Engineer: The target is a cold shock domain-containing protein from Cryomorphaceae: MSADKELRKGKVKFYIDEKLFGFLNDLETDREIYIPVAGLIDEIRKNDIVSYREVDGTNGPEAIDVKITKL

The starting nanobody, numbered sequentially along its chain, is: QVQLQESGGGLVQAGGSLRLSCAASGSTSNINYMGWYRQAPGKEREQVAGIYISGRTNYADSVKGRFTISRDNDTVYLQMNSLKPEDTAVYYCAAARRRVSPYEPPKVYWGQGTQVTVSS

A model of the two together, with the target as the first chain:
Amino acid sequence: MSADKELRKGKVKFYIDEKLFGFLNDLETDREIYIPVAGLIDEIRKNDIVSYREVDGTNGPEAIDVKITKL
Amino acid sequence: QVQLQESGGGLVQAGGSLRLSCAASGSTSNINYMGWYRQAPGKEREQVAGIYISGRTNYADSVKGRFTISRDNDTVYLQMNSLKPEDTAVYYCAAARRRVSPYEPPKVYWGQGTQVTVSS
């Protein structure tokens, strides 16, 4: 049922391994997008550039298909 | 939806080795992440190691070079070598599934834990 959004790029603001979540800022809009561990394809760290898709979750928008990429 | 069953814990002398296993069952399609966590008495739970669907792994600094995480289908392993008394803890398996629907809540599944005790 998830509507696939366009593939976007973001910069990881933080990711806390012990809490299993983080946030990114979208590189075009500067919106802050929640990153749950379930949305990760790769390990990420602060300042990584990632590709992602935004989906509507029960607790607001979140990133899925999060993968390290280049600008 | 996902059940995790840990095994392989026990008592071992310092310098020894143990191999932990965790099998996932139930609705296991699209598990993107499996990991090992531990909690010693009086301490907060900490990440030990994680493995992502890409094959990428990460480790806590305290275990790098001694522990190796690996995954085969829906079973994750932790090979623990050169064990120290400081590694004594309950070890927990965790798994997370990729969302395929906005109505599916994001959820991390946890095992019941297995005790690892490293004696001097």

Analyst: All structures and binding outcomes here are computed estimates, and none has been measured.

Engineer: What does Asn32→Lys do in the binder's CDR1?

Analyst: It is predicted to bind worse. Neither this mutant nor the starting design has a reliable placement on the target, so contacts can't explain the difference. The starting design remains the baseline.

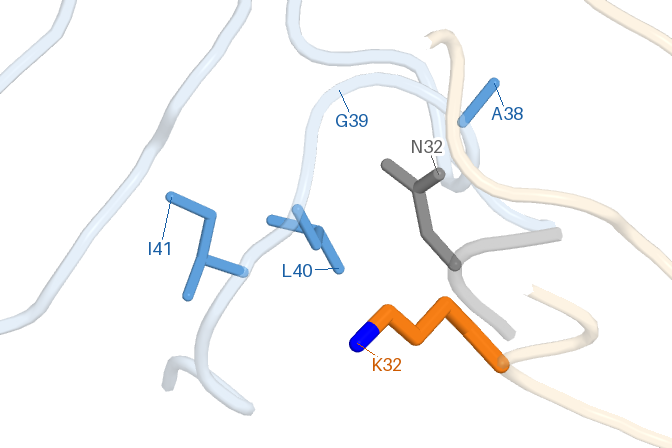
Asn32→Lys near target Ala38, Gly39, Leu40 and Ile41, with the old side chain gray, the new one orange and target residues blue. Here and below, any dashes link polar atoms that lie close in one sampled model; the text counts only contacts that most of the models share.

Engineer: What about Pro106→Gly in CDR3?

Analyst: That swap is expected to help, and it becomes the baseline. The binder now adopts a well-defined pose, although Gly106 only grazes target Ala38. With so little direct contact, the likely benefit is that losing proline's rigid ring lets the loop settle differently.

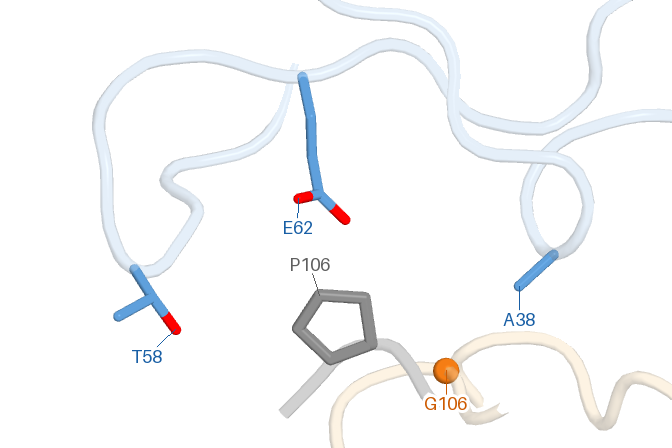
Pro106→Gly with target Ala38, Thr58 and Glu62.

Engineer: And Asn32→Asp on that baseline?

Analyst: The calculation strongly disfavors it. Asn32 rests against target Ala38 and hydrogen-bonds to the backbone of Val37, Ala38 and Leu40, while the mutant's pose is uncertain. Aspartate has nearly the same shape but is charged and cannot donate hydrogen bonds, so the site probably needs asparagine's neutral amide.

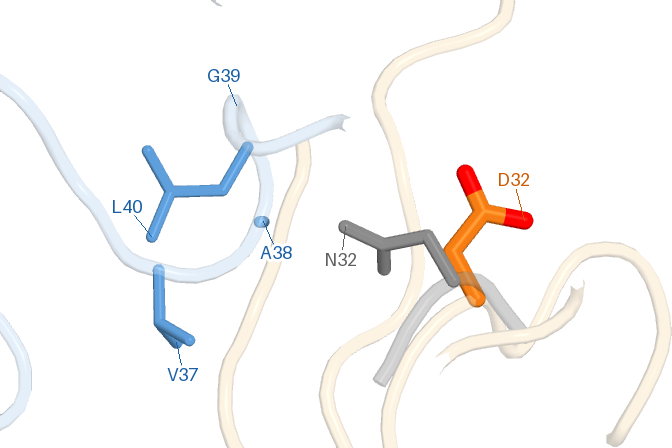
Asn32→Asp with target Val37, Ala38, Gly39 and Leu40.

Engineer: Suppose Tyr52→Phe and Arg56→Tyr in CDR2 come together with Arg99→Glu in CDR3.

Analyst: This mutant is predicted to bind worse, and its placement is unclear. In the baseline, Tyr52 lies against target Leu40, Asp42 and Glu43, Arg56 just brushes the last two, and Arg99 forms a salt bridge with target Glu62. Reversing that charge could cause repulsion, but the three swaps can't be separated.

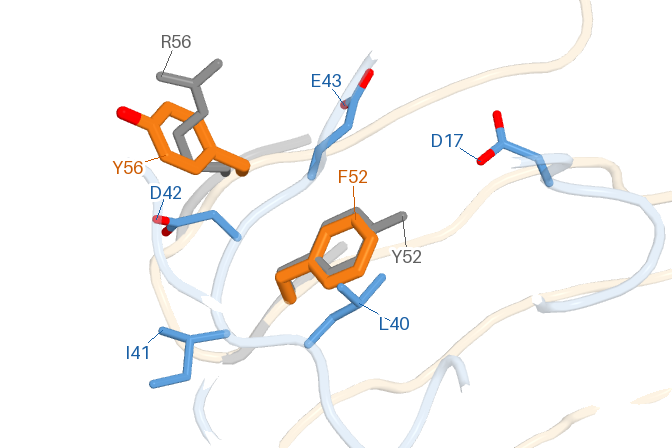
Tyr52→Phe and Arg56→Tyr with target Asp17, Leu40, Ile41, Asp42 and Glu43.

Engineer: How does Tyr33→Thr fare in CDR1?

Analyst: It is expected to hurt. The tyrosine ring covers target Leu20 and Val37, and without it no dependable pose emerges. Threonine is probably too short to shield that hydrophobic patch, so Tyr33 stays.

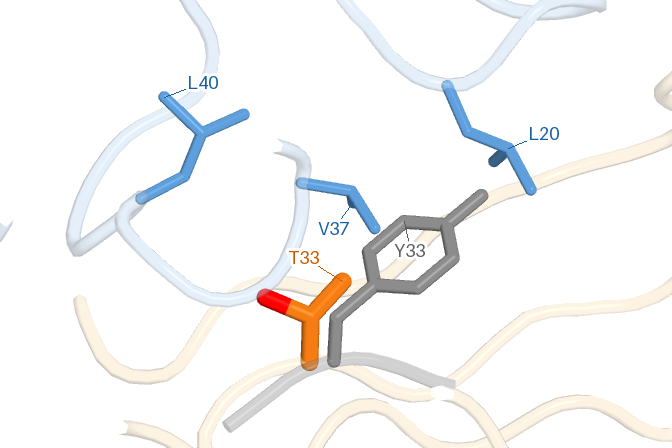
Tyr33→Thr with target Leu20, Val37 and Leu40.

Engineer: What happens with Tyr52→Gly?

Analyst: Predicted binding is much worse. Glycine offers no side chain to replace the ring lying across target Leu40, Asp42 and Glu43, and the pose becomes unreliable. That broad contact appears to help seat CDR2.

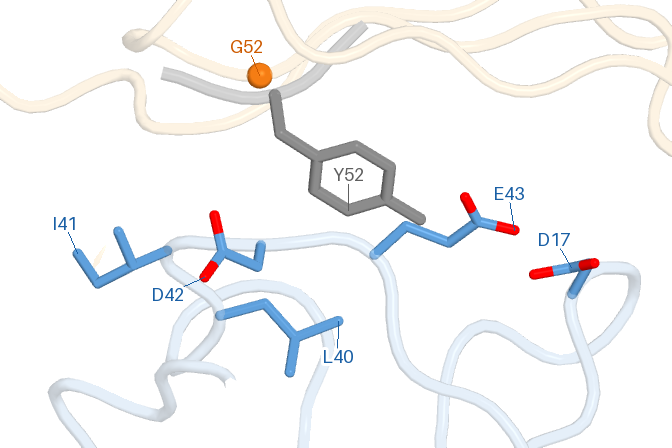
Tyr52→Gly, laid onto the baseline's pose, with target Asp17, Leu40, Ile41, Asp42 and Glu43.

Engineer: And Arg56→Ser in the same loop?

Analyst: The calculation strongly favors it, making it the new baseline. Arginine only skims target Asp42 and Glu43, whereas serine hydrogen-bonds to the backbone of Glu43. Binder Ser54 also gains contact with Asp42, and Arg99 with target Ile64. A short hydroxyl side chain seems to let the loop sit closer, which may matter more here than a positive charge near two acids.

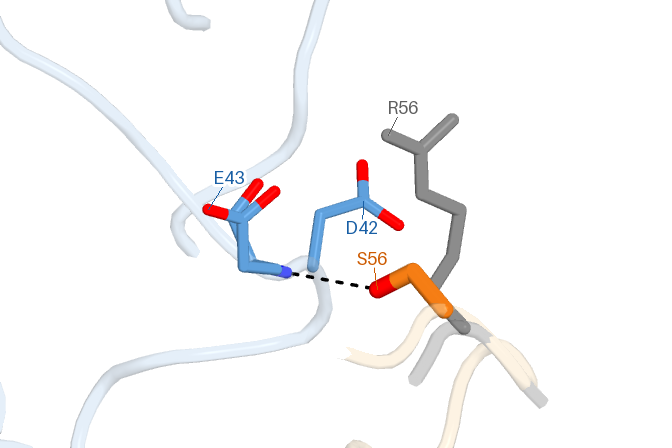
Arg56→Ser with target Asp42 and Glu43.

Engineer: What does Pro105→Glu do in CDR3?

Analyst: Predicted binding is essentially unchanged. Proline's faint contact with target Thr58 becomes a hydrogen bond, and binder Arg99 now meets target Ala38. An exposed hydrogen bond may gain little over bonding to water. The baseline keeps Pro105.

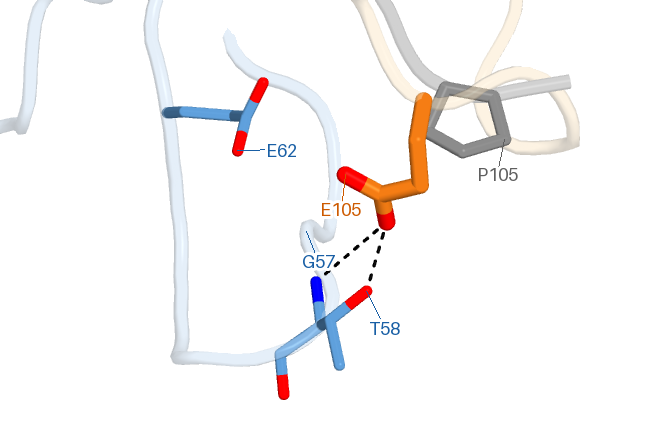
Pro105→Glu with target Gly57, Thr58 and Glu62.

Engineer: How about Tyr52→Lys, Ser56→Lys and Arg99→Tyr together?

Analyst: They are expected to hurt badly, and the mutant has no trustworthy pose. It gives up the Tyr52 ring, Ser56's bond to the target backbone, and Arg99, which lies along target Val55, Glu62 and Ile64 and pairs with Glu62's charge. Any of these losses could contribute. Two lysines at an acidic site evidently don't compensate.

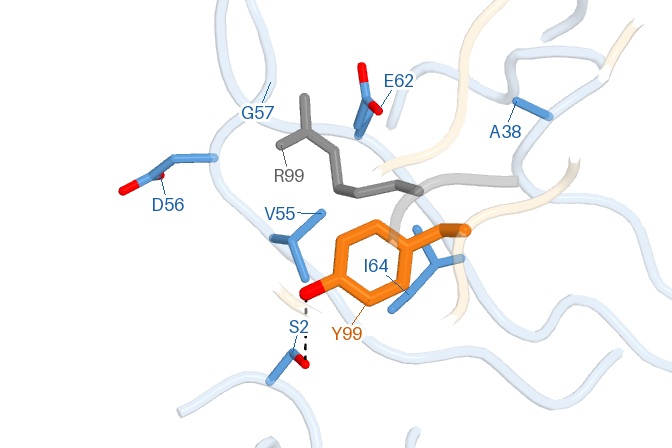
Arg99→Tyr with target Ser2, Ala38, Val55, Asp56, Gly57, Glu62 and Ile64.

Engineer: What about Tyr52→Thr alone?

Analyst: It is predicted to bind far worse, again without a settled placement. Threonine keeps a hydroxyl but probably can't span target Leu40, Asp42 and Glu43 as tyrosine does. Along with the glycine mutant, this suggests that the position needs the ring's size and reach.

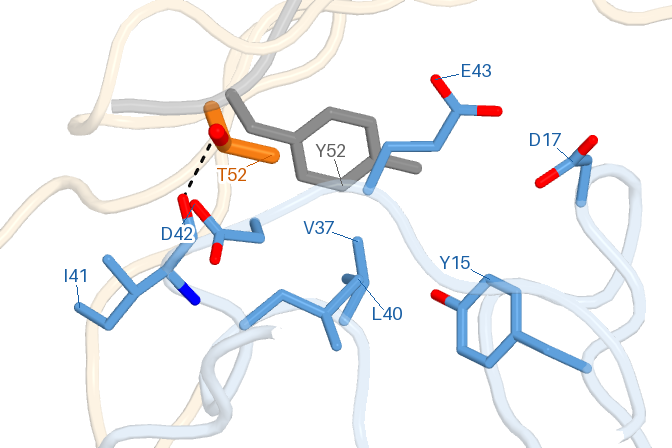
Tyr52→Thr with target Tyr15, Asp17, Val37, Leu40, Ile41, Asp42 and Glu43.

Engineer: And Ile53→Trp, next along CDR2?

Analyst: That is heavily disfavored by the calculation. Ile53 nestles against target Ile41, but tryptophan finds no consistent partner. Binder Ser54 loses its hydrogen bonds to Ile41, and Asn32 its packing against Ala38. New contacts from binder Ala96 to target Val37 and from Pro102 to Val55 don't make up for this. The bulky ring probably shifts CDR2 out of position.

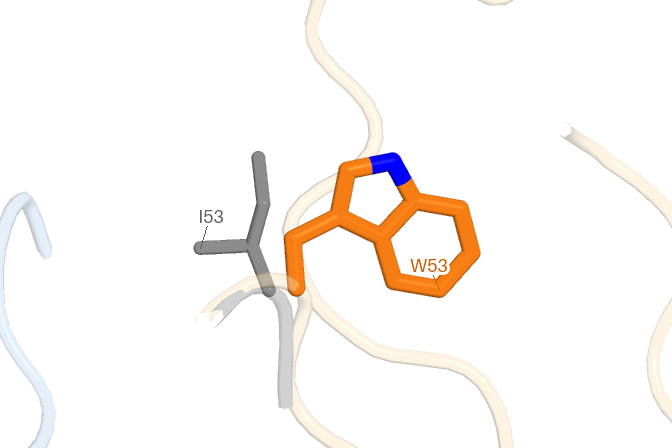
Ile53→Trp, with the old binder laid onto the new pose and no target residue close enough to draw.

Engineer: What does Ser54→Arg do there?

Analyst: It is expected to hurt a great deal. Ser54 fits against target Ile41 and Asp42 and hydrogen-bonds to both, including a bond between its own backbone and Ile41's. Arginine trades all that for a salt bridge with Asp42. Binder Ile53 leaves Ile41, Ser56 loses its bond to Glu43's backbone, and Asn32 loses its packing on Ala38. Binder Ser56 and Asn58 pick up bonds to Glu43's side chain, and Tyr37 reaches target Leu20, but the snug original fit seems to be worth more.

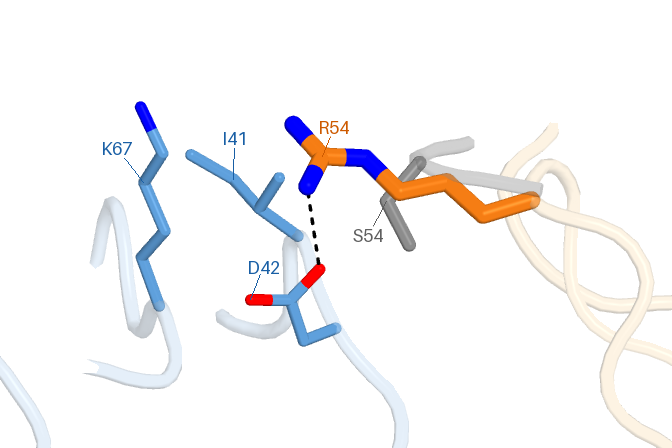
Ser54→Arg with target Ile41, Asp42 and Lys67.

Engineer: And Ser54→Lys?

Analyst: This mutant is also predicted to bind much worse. Lysine makes the same salt bridge with target Asp42 and gives up the same backbone bonds. Binder Tyr52 loses contact with Asp42, Ile53 with Ile41, and Asn32 no longer nestles against Ala38. The new Glu43 bonds appear again, and binder Tyr37 touches target Glu18. Both long side chains seem to push the loop off the target's backbone, so Ser54 stays.

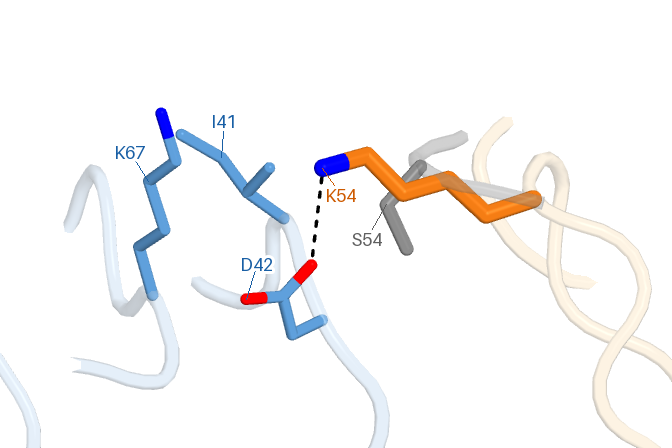
Ser54→Lys with target Ile41, Asp42 and Lys67.

Engineer: What if Asn58→Tyr, at the end of CDR2, joins Arg97→Tyr and Arg99→Ile in CDR3?

Analyst: The calculation strongly disfavors the combination and can't place it reliably. In the baseline, binder Asn58 hydrogen-bonds to target Asp17 and leans on Glu43, Arg97 has marginal contact with Ala38, and Arg99 pairs with Glu62. Losing polar partners for those acids is a plausible cost, though no one swap can be blamed.

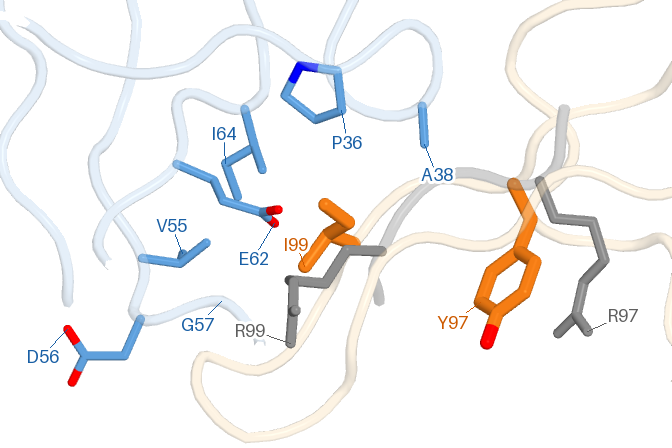
Arg99→Ile and Arg97→Tyr with target Pro36, Ala38, Val55, Asp56, Gly57, Glu62 and Ile64.

Engineer: How does Gly106→Val compare?

Analyst: It is predicted to bind about as well, and the baseline keeps glycine. Valine makes fuller contact, with target Pro36 and Ala38. Binder Ala96 gains Val37 and Arg99 gains Ala38, but Asn32 loses its packing on Ala38 and Arg99 leaves Val55, so the changes may cancel. Since valine is tolerated, the earlier gain here probably owes more to removing proline than to glycine itself.

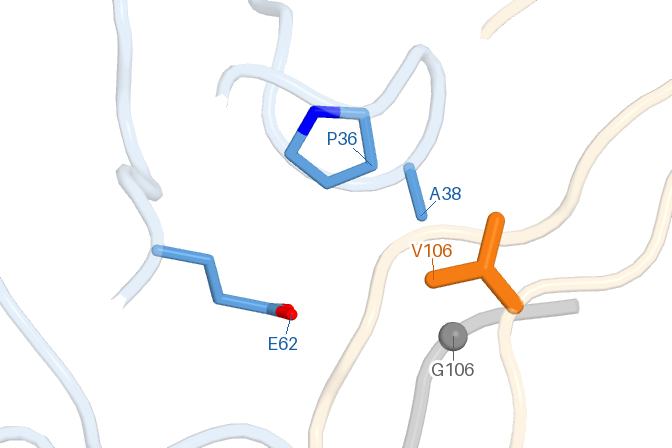
Gly106→Val with target Pro36, Ala38 and Glu62.

Engineer: What about Val100→Pro, Glu104→Ile and Pro105→Glu together in CDR3?

Analyst: This mutant is predicted to bind better and becomes the baseline. Glu105 hydrogen-bonds to both the side chain and backbone of target Thr58, though it sits near the like charge of Glu62. Pro100 only brushes target Met1, and position 104 has no lasting contact before or after. Binder Ala96 gains target Val37, while Arg99 loses Ile64. Glu105 alone makes no difference, so the gain seems to need at least one of the other swaps, perhaps through loop shape or charge balance. The contacts don't settle which.

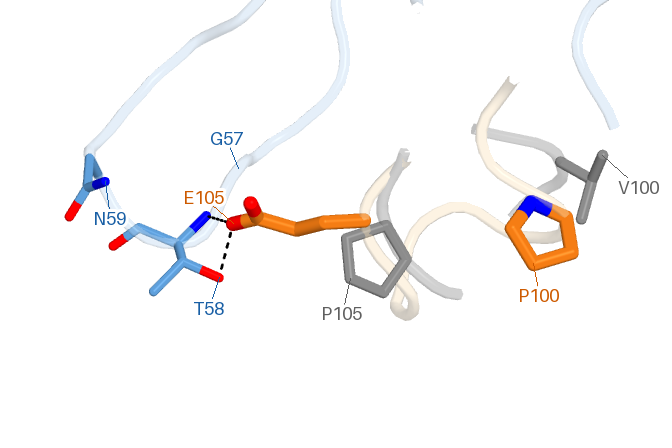
Pro105→Glu and Val100→Pro with target Gly57, Thr58 and Asn59.

Engineer: And Asn32→Trp?

Analyst: It is expected to hurt severely, leaving the pose in doubt. A large indole probably can't fit where asparagine bonds to the backbone of target Val37, Ala38 and Leu40. With lysine and aspartate also disfavored, the position appears to need a small, neutral amide.

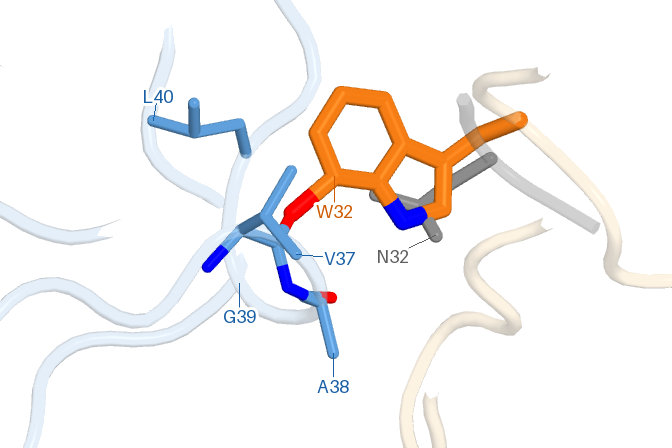
Asn32→Trp with target Val37, Ala38, Gly39 and Leu40.

Engineer: Which design comes out best overall?

Analyst: The one carrying Arg56→Ser, Val100→Pro, Glu104→Ile, Pro105→Glu and Pro106→Gly. It is predicted to bind far better than the start, with a confidently modelled interface. Its sequence is: QVQLQESGGGLVQAGGSLRLSCAASGSTSNINYMGWYRQAPGKEREQVAGIYISGSTNYADSVKGRFTISRDNDTVYLQMNSLKPEDTAVYYCAAARRRPSPYIEGKVYWGQGTQVTVSS

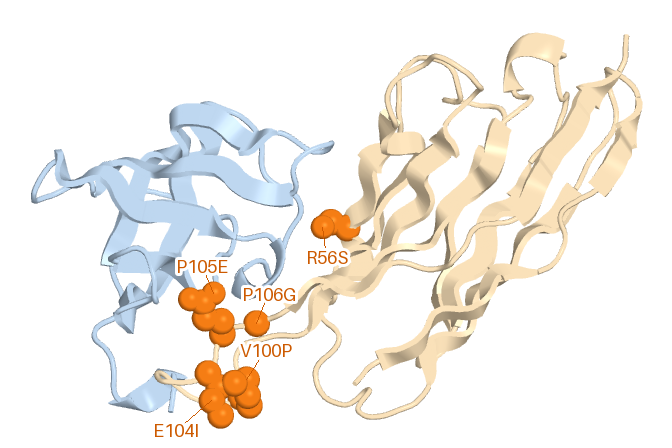
The final complex, with the target pale blue, the binder pale orange and side chains that differ from the start as orange spheres.

Engineer: So what does this target want from a binder?

Analyst: The predictions favor a close fit to the target's backbone from Val37 to Glu43. That means a neutral amide at binder position 32, small hydroxyl side chains at 54 and 56, and isoleucine rather than a large ring at 53, against target Ile41. They also favor tyrosines at binder positions 33, over target Leu20 and Val37, and 52, across Leu40, Asp42 and Glu43.

Around that core, binder Arg98 and Arg99 pair with target Asp65 and Glu62, Asn58 and Tyr37 bond to Asp17, Gln47 meets Asp17 and Glu18, Glu105 bonds to Thr58, Ala96 touches Val37, and Val108 and Trp110 help cover Leu20. Support for these is weaker, since most are changed only in groups or not at all.

The calculation disfavors charge or bulk at binder position 32, small replacements for either tyrosine, and proline at 106. It also disfavors long basic side chains at 54 and 56: although the target is acidic there, short residues that reach its backbone are predicted to bind better.